The starting design is an antibody Fv modelled against the enamine deaminase RidA from Bacteroidota, with its heavy-chain loops making most of the contact. Every structure here is a prediction, and every effect is computed from the modelled interface, not measured.

Target: MEKRVINPWQWQATSAYMQAVEVKQPTATLYCAGQAAIDANGVPSTGDMRAQLRQVLSNVEQVVMAAGYQCRDIVQLRLYTTDTAALFGPEGCFDVFTDWVAVHQIQAAATMVEINFLAYEGLQVEVDAVAVR

Starting design: VH: QVQLQQSGPRLVRPSQTLSLTCAISGDSVSTASKAWNWIRQSPSRGLEWLGYTLYFLKWDNDYAVSVKSRITVNPDTSRNQFTLQLNSVTPEDTALYYCAREGRFGALKYWGQGTLVTVSS VL: QSALTQPASVSGSPGQSITISCTGTSSVVGFLDYVSWYQQHPDKAPKVLLYYANFRMSGVSSRFSGSKSGNTASLTISGLQAEDQADYHCSSPSFDEFLVFGGGTKLTVL

Predicted starting complex, target first:
Amino acid sequence: MEKRVINPWQWQATSAYMQAVEVKQPTATLYCAGQAAIDANGVPSTGDMRAQLRQVLSNVEQVVMAAGYQCRDIVQLRLYTTDTAALFGPEGCFDVFTDWVAVHQIQAAATMVEINFLAYEGLQVEVDAVAVR
Amino acid sequence: QVQLQQSGPRLVRPSQTLSLTCAISGDSVSTASKAWNWIRQSPSRGLEWLGYTLYFLKWDNDYAVSVKSRITVNPDTSRNQFTLQLNSVTPEDTALYYCAREGRFGALKYWGQGTLVTVSS
Amino acid sequence: QSALTQPASVSGSPGQSITISCTGTSSVVGFLDYVSWYQQHPDKAPKVLLYYANFRMSGVSSRFSGSKSGNTASLTISGLQAEDQADYHCSSPSFDEFLVFGGGTKLTVL
Repeated sequence: MEKRVINPWQWQATSAYMQAVEVKQPTATLYCAGQAAIDANGVPSTGDMRAQLRQVLSNVEQVVMAAGYQCRDIVQLRLYTTDTAALFGPEGCFDVFTDWVAVHQIQAAATMVEINFLAYEGLQVEVDAVAVR
Repeated sequence: QVQLQQSGPRLVRPSQTLSLTCAISGDSVSTASKAWNWIRQSPSRGLEWLGYTLYFLKWDNDYAVSVKSRITVNPDTSRNQFTLQLNSVTPEDTALYYCAREGRFGALKYWGQGTLVTVSS
Repeated sequence: QSALTQPASVSGSPGQSITISCTGTSSVVGFLDYVSWYQQHPDKAPKVLLYYANFRMSGVSSRFSGSKSGNTASLTISGLQAEDQADYHCSSPSFDEFLVFGGGTKLTVL
């Protein structure tokens, strides 16, 4: 398997994602369901955006590892939020995401969109992932 | 309470190298995905972004087109600081120099106190 | 660097509203959602007021608001006060560079 990062410009560097990731000849591809701030017992979080994002990323880790992958195998992330300023703003909690990406050495393409609702009342952020090996 | 403290000489002769240092407290220069920037300000050109250093999986740099051939911005993790080196200066490099940390979306949240550098013989 | 154009000066009386424009050229088109606004008093470093065109930094008065239409971002200051007299700068990423600044606008409170 060969993985190549492509960045024709650099302005995205502070958001910890790649403009593209090319993968040649993977042996397997893992498609993860979106993870929301819901614990192992199915209970939705009542926490703020920071607490919810920590839970979401922990859930992504657990799914990836249960499949026999490592988080560094992630090549695509999609983020869905109900409050862009709380997640993504300079006084928000996006440091939780960028620290997580750095700790796991993830090189992934990414998309973030703001949406009206997530599956349960009070949920503010959801993340899905695609991993390859 | 991130604070940026600048130091360096205020007078530089033409053709020499301008060197400035920005010491960081309340944060680490190696914190992931935070761009550590140099900006200058002159009456004729206003504010000009010059370049940054940033750690994300590796150290990365980007520089303004106008100075790209003469500029280097380096981290110093042992002293928790970063430096500007601008080679082959001319009087047109006379400016008030700032260091600043990017806070996201290109917003520069934390600024040093500024260092007025004069380039003259 | 003519990527962002601001008026050189604007003025207003206490209590009035004023607007400062920041107009992008083709090299900035598509990045105007990432406009930041800075206030700079004499002999001080710039202070960021707004980011992402209209989001206020913590501690910034709601008298400061931002908007975007087409290739123009705007900073509006309502209820103008004497301490608002300062230089105002916009910034944005561009296709060619991580960050570019407008030329700055001197606000005079009459």

Numbering is sequential along each chain. Heavy-chain S33, L54 and F56 lie along target A13 to M18, while heavy-chain R104 and F105 meet target F88. Light-chain Y51, M57 and S58 cover the adjoining target loop, G89 to E91. This design is the initial reference, and each mutant is built from and compared with the reference current at the time.

The first mutant combines heavy-chain A35K+R104H with light-chain M57H. Heavy-chain A35 grazes target T14, and the methionine rests on target P90 and E91. The arginine hydrogen-bonds to the target F88 backbone and lies against F88, P90 and F94. The substitutions are predicted to destabilize the complex greatly. No reliable pose emerges; histidine may lack the necessary reach, or lysine may crowd the alanine's site.

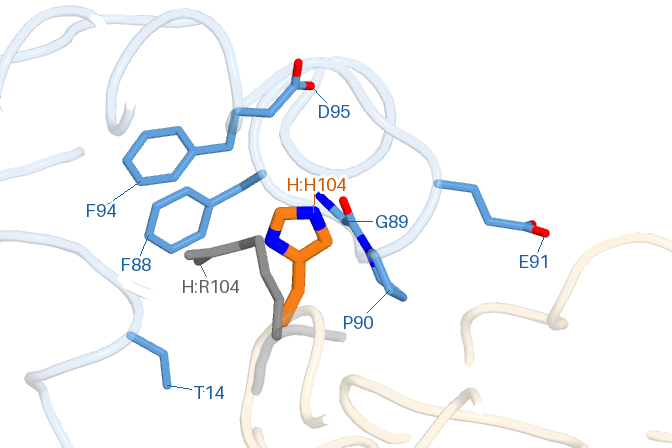
Heavy-chain R104H overlaid on the reference pose near target F88, P90 and F94, with the old side chain gray, the new one orange and target residues blue. Here and below, any dashes link polar atoms that lie close in one sampled model; the text goes by what most predictions agree on, which may be fewer bonds.

Heavy-chain E102D+R104Y shortens a glutamate that contacts target T14 and makes the same arginine aromatic. The pair is predicted to destabilize the complex. Aspartate keeps the T14 contact, but tyrosine packs only against target F94, and light-chain S58 loses its hydrogen bond to target E91. Lost contact around target F88 to E91 may outweigh the packing gained elsewhere.

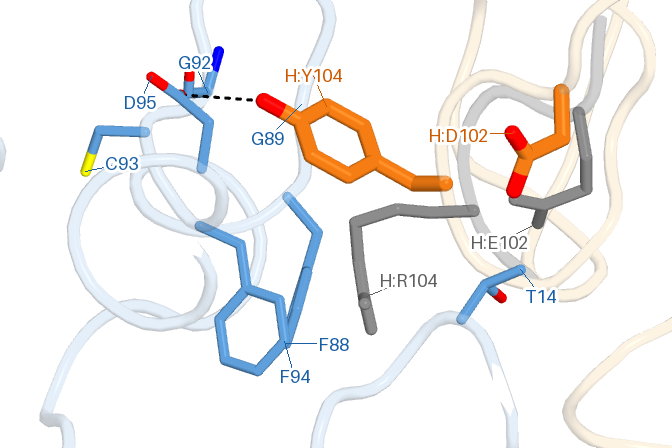
Heavy-chain E102D+R104Y with target T14, F88 and F94.

Heavy-chain D60E, at the edge of target Q10, comes with light-chain F31L+F98Y, where the phenylalanines touch target W11 and T14, respectively. Predicted stability is essentially unchanged. Leucine makes no lasting contact and the other new residues only brush the target, suggesting that these peripheral contacts contribute little.

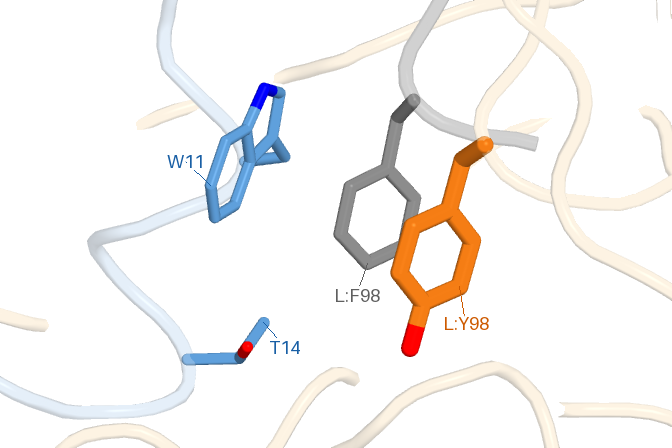
Light-chain F98Y with target W11 and T14.

Heavy-chain F105P and light-chain F55K replace rings that rest on target F88 and A85, respectively. Strong destabilization is predicted, and the Fv cannot be placed with confidence. Proline may distort CDR-H3, and lysine brings charge to a nonpolar contact; either could be responsible.

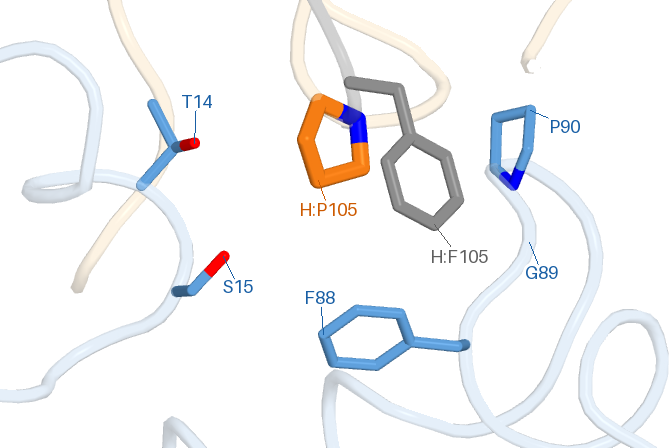
Heavy-chain F105P overlaid on the reference pose near target F88.

Heavy-chain R104N alters the arginine beside target F88, while light-chain Y51V+F98W changes the tyrosine on target G89 and P90 and the phenylalanine on T14. This mutant is predicted to destabilize the complex severely. Its pose is uncertain, but asparagine and valine are plausibly too short to hold the target loop.

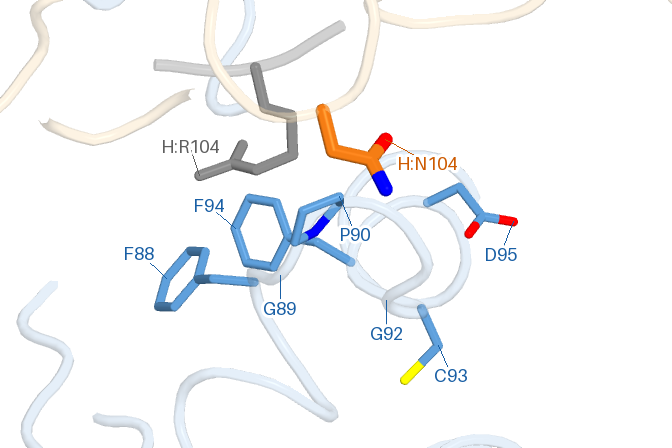
Heavy-chain R104N with target F88, P90 and F94.

Heavy-chain A32R+L57N+R104H changes that arginine again, along with an alanine bordering target T98, D99 and A102 and a leucine against target Q105 and Q107. The combination is predicted to destabilize the complex. With no dependable pose, the cause stays open, although both mutants carrying this histidine fare poorly.

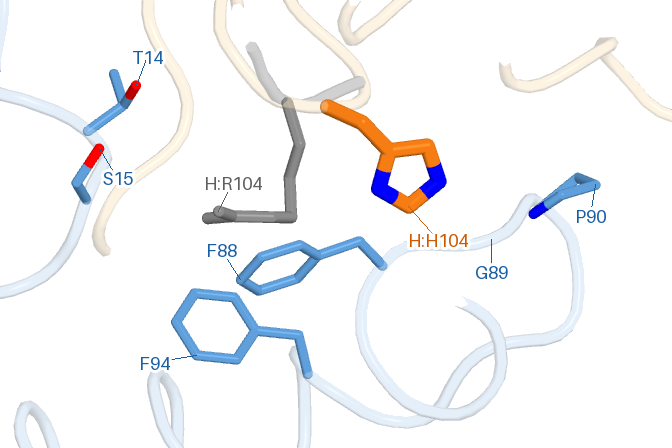
Heavy-chain R104H with target F88, P90 and F94.

Heavy-chain E102R+G103A affects the glutamate on target T14 and a glycine skimming target P90. It is paired with light-chain S58T, at a residue whose backbone bonds to target E91. The predicted result is a large destabilization, with no settled binding mode. Reversing a charge near heavy-chain R104 could disturb CDR-H3, but that substitution is not tested alone.

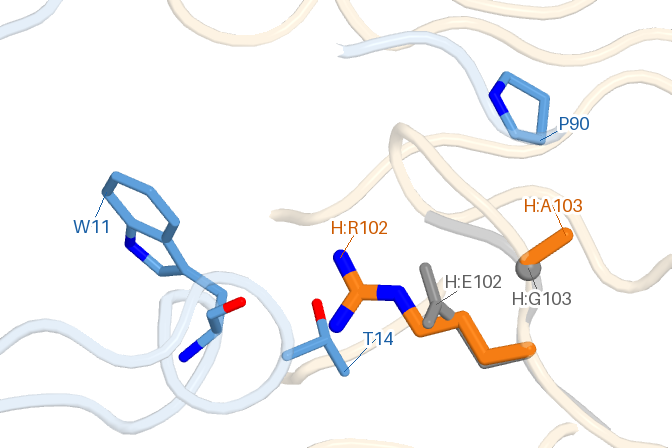
Heavy-chain E102R+G103A overlaid on the reference pose near target W11, T14 and P90.

Heavy-chain A35D+R104Q replaces the alanine near target T14 and the arginine spanning target F88, P90 and F94. It is predicted to destabilize the complex sharply and yields no trustworthy pose. Glutamine gives up reach and charge, while aspartate may be costly to bury.

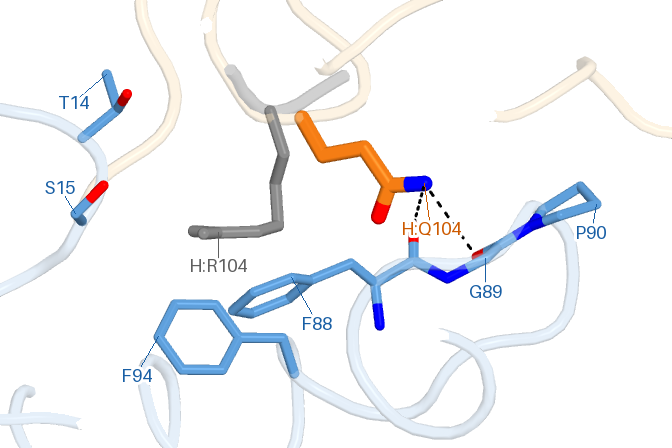
Heavy-chain R104Q with target F88, P90 and F94.

Heavy-chain A32S+G103L changes two marginal contacts, the alanine near target T98, D99 and A102 and the glycine near target P90. The pair is predicted to stabilize the complex greatly, and this mutant becomes the reference. Neither new side chain does more than graze the target. However, heavy-chain R104 leaves target F94, bonds to the G89 backbone and forms a salt bridge with D95, while heavy-chain K109 loses its bridge to target E91. The benefit may therefore be indirect, perhaps because replacing a flexible glycine favors a useful CDR-H3 shape, though the serine could also contribute.

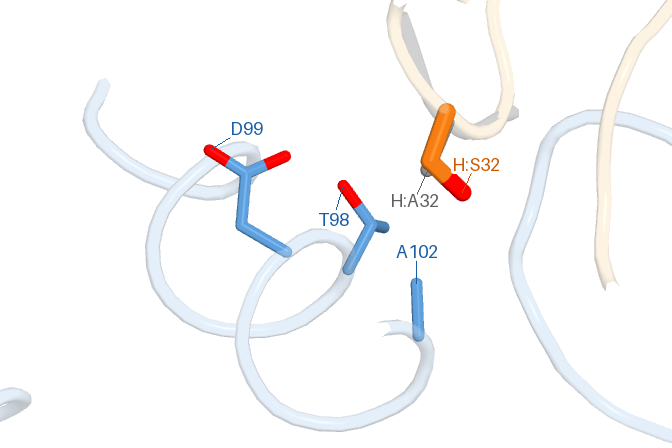
Heavy-chain A32S with target T98, D99 and A102.

On this background, heavy-chain A35P+R104Y replaces the alanine near target T14 and the arginine now paired with target D95, and light-chain N54G changes a residue without persistent target contact. Together they are predicted to destabilize the complex. Proline packs against T14 as heavy-chain E102 loses its hold there. Tyrosine lies against target F88 and F94 and bonds to the F94 backbone, which may not repay the lost salt bridge.

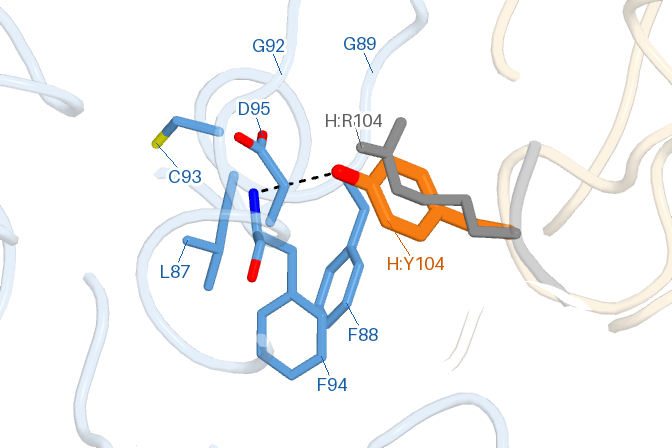
Heavy-chain R104Y with target F88, F94 and D95.

Heavy-chain S30T+R104Y alters a noncontacting serine and the same arginine, while light-chain F55L replaces a ring covering target T84, A85, F88 and G89. The complex is predicted to be about as stable as the reference. Tyrosine packs broadly, bonding to the backbone of target G92, F94 and D95 and to the D95 side chain. Leucine reaches only A85 and F88, and light-chain Y51 releases G89, so gains and losses may cancel.

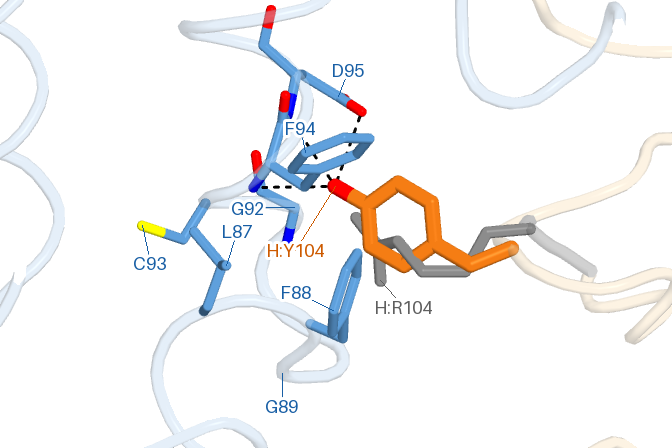
Heavy-chain R104Y with target F88, G92, F94 and D95.

Heavy-chain L54A+D60S trims the leucine on target A13 and T14 and the aspartate near Q10. Alongside it, light-chain Y51G removes a framework tyrosine that covers target G89 and P90 and bonds to the F88 and G89 backbone. A large predicted destabilization follows, and the pose is unresolved. Removing side chains from both main contact patches probably leaves gaps.

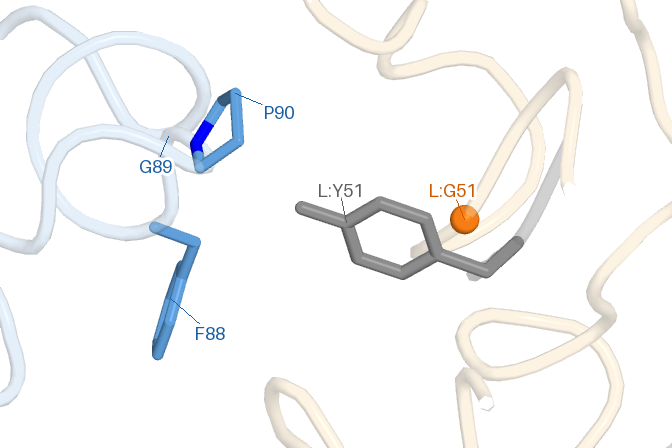
Light-chain Y51G with target F88, G89 and P90.

Heavy-chain A35P+R104Y revisits the alanine near target T14 and the arginine bridging to D95, this time keeping light-chain N54. Predicted stability hardly changes. Tyrosine bonds along the target backbone from G92 to D95, possibly offsetting the lost salt bridge and heavy-chain E102 contacts. Comparison with the earlier mutant implicates light-chain N54G in that destabilization, perhaps through a looser CDR-L2.

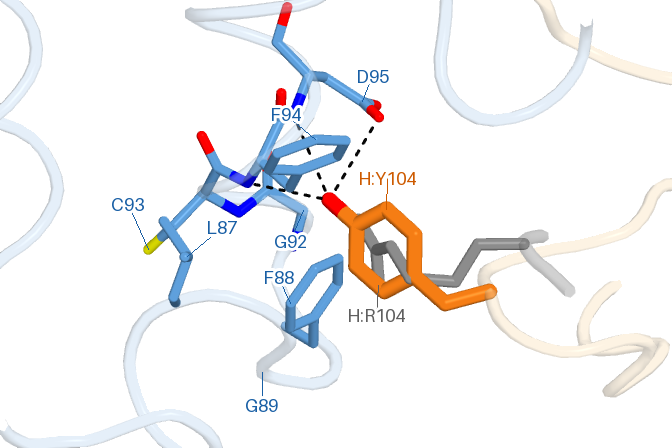
Heavy-chain R104Y with target F88 and G92 to D95.

Heavy-chain D60E+E102D+R104Y changes the aspartate near target Q10, the glutamate hydrogen-bonded to target T14, and the arginine engaging target F88, G89 and D95. This mutant is predicted to stabilize the complex and becomes the reference. Tyrosine packs against target F88, G92 and F94, bonding to the backbone from G92 to D95 and to the D95 side chain. Both new acids make only glancing contact, while heavy-chain L103 settles onto target P90 and heavy-chain K109 bonds to that proline's backbone.

A ring bearing a hydroxyl plausibly suits this mix of aromatic side chains and exposed backbone, but context matters. Heavy-chain E102D+R104Y is unfavorable in the starting design, so one or more of heavy-chain S32, E60 and L103 probably helps seat the tyrosine.

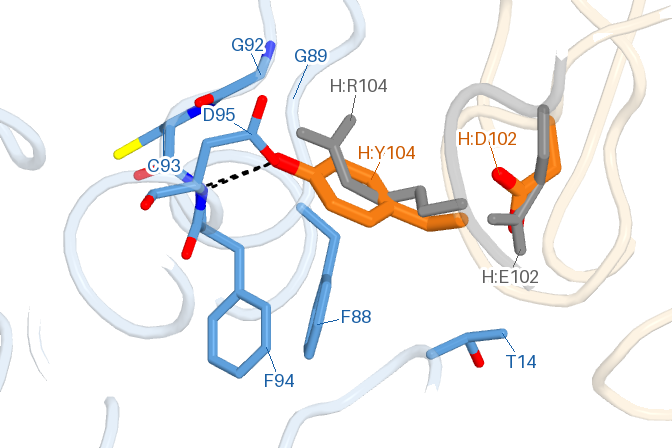
Heavy-chain E102D+R104Y with target T14, F88 and G92 to D95.

Heavy-chain Y104D+F105I replaces that tyrosine and its neighbor on target F88, and light-chain M57V changes a residue now just brushing target P90. The set is predicted to destabilize the complex heavily, leaving no credible pose. Losing both rings probably uncovers F88, and target D95 may repel the new aspartate.

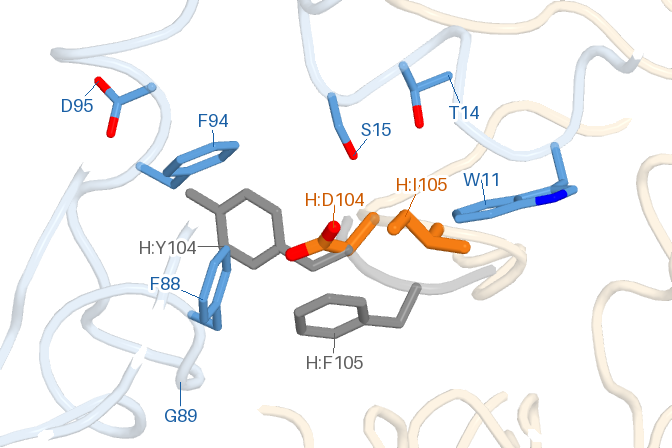
Heavy-chain Y104D+F105I with target F88, F94 and D95.

Heavy-chain F56I+L103Y replaces the ring nestled among target A13, A16, Y17, M18 and V101 and the leucine on target P90. The prediction is a much less stable complex. Isoleucine retains only A16. The new tyrosine bonds to the target G89 and P90 backbone, but heavy-chain K34, heavy-chain K109 and light-chain S58 lose polar contacts. Lost hydrophobic packing is a likely cause, though the bulkier tyrosine may also shift the interface.

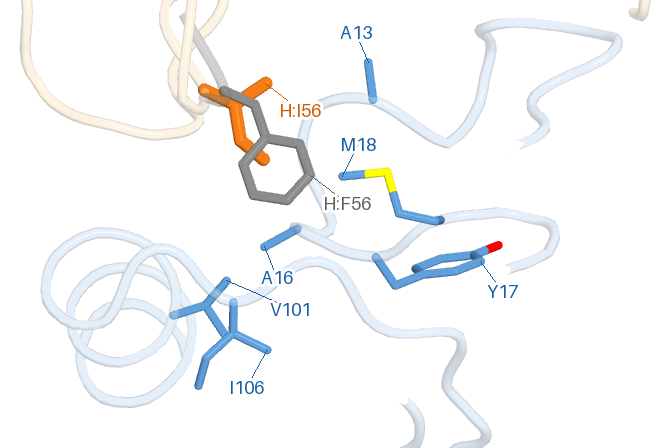
Heavy-chain F56I with target A13, A16, Y17, M18 and V101.

The best design carries heavy-chain A32S+D60E+E102D+G103L+R104Y and an unchanged light chain. Its interface is modelled confidently, and its complex is predicted to be far more stable than the starting one.

Final design: VH: QVQLQQSGPRLVRPSQTLSLTCAISGDSVSTSSKAWNWIRQSPSRGLEWLGYTLYFLKWENDYAVSVKSRITVNPDTSRNQFTLQLNSVTPEDTALYYCARDLYFGALKYWGQGTLVTVSS VL: QSALTQPASVSGSPGQSITISCTGTSSVVGFLDYVSWYQQHPDKAPKVLLYYANFRMSGVSSRFSGSKSGNTASLTISGLQAEDQADYHCSSPSFDEFLVFGGGTKLTVL

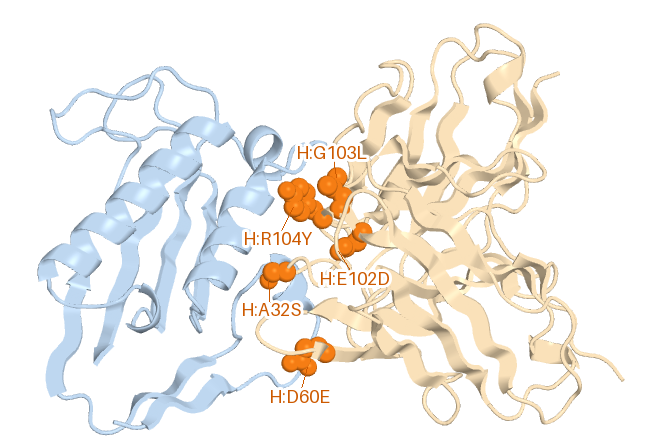
The final complex, with the target pale blue, the binder pale orange and side chains that differ from the start as orange spheres.

The predictions favor a binder that covers two patches. At target A13 to M18 and V101, they favor hydrophobic bulk, supplied by heavy-chain L54 and aromatic heavy-chain F56, with heavy-chain S33 bonding to the backbone. At target F88 to D95, they favor rings and hydrogen-bond donors: heavy-chain F105, light-chain Y51, and arginine or a well-seated tyrosine at heavy-chain 104. Heavy-chain K34 adds a salt bridge to target D95. Heavy-chain S32 and L103 are favored as a pair, and the tyrosine does best alongside heavy-chain E60 and D102.

Light-chain F31 and F98 appear to tolerate conservative change. The predictions disfavor combinations that put shorter polar residues at heavy-chain 104, charge at heavy-chain 35, arginine at heavy-chain 102 or glycine at light-chain 54, or that strip the rings from heavy-chain 56, heavy-chain 105 or light-chain 51. Because the substitutions come in groups, these preferences for single positions remain inferences.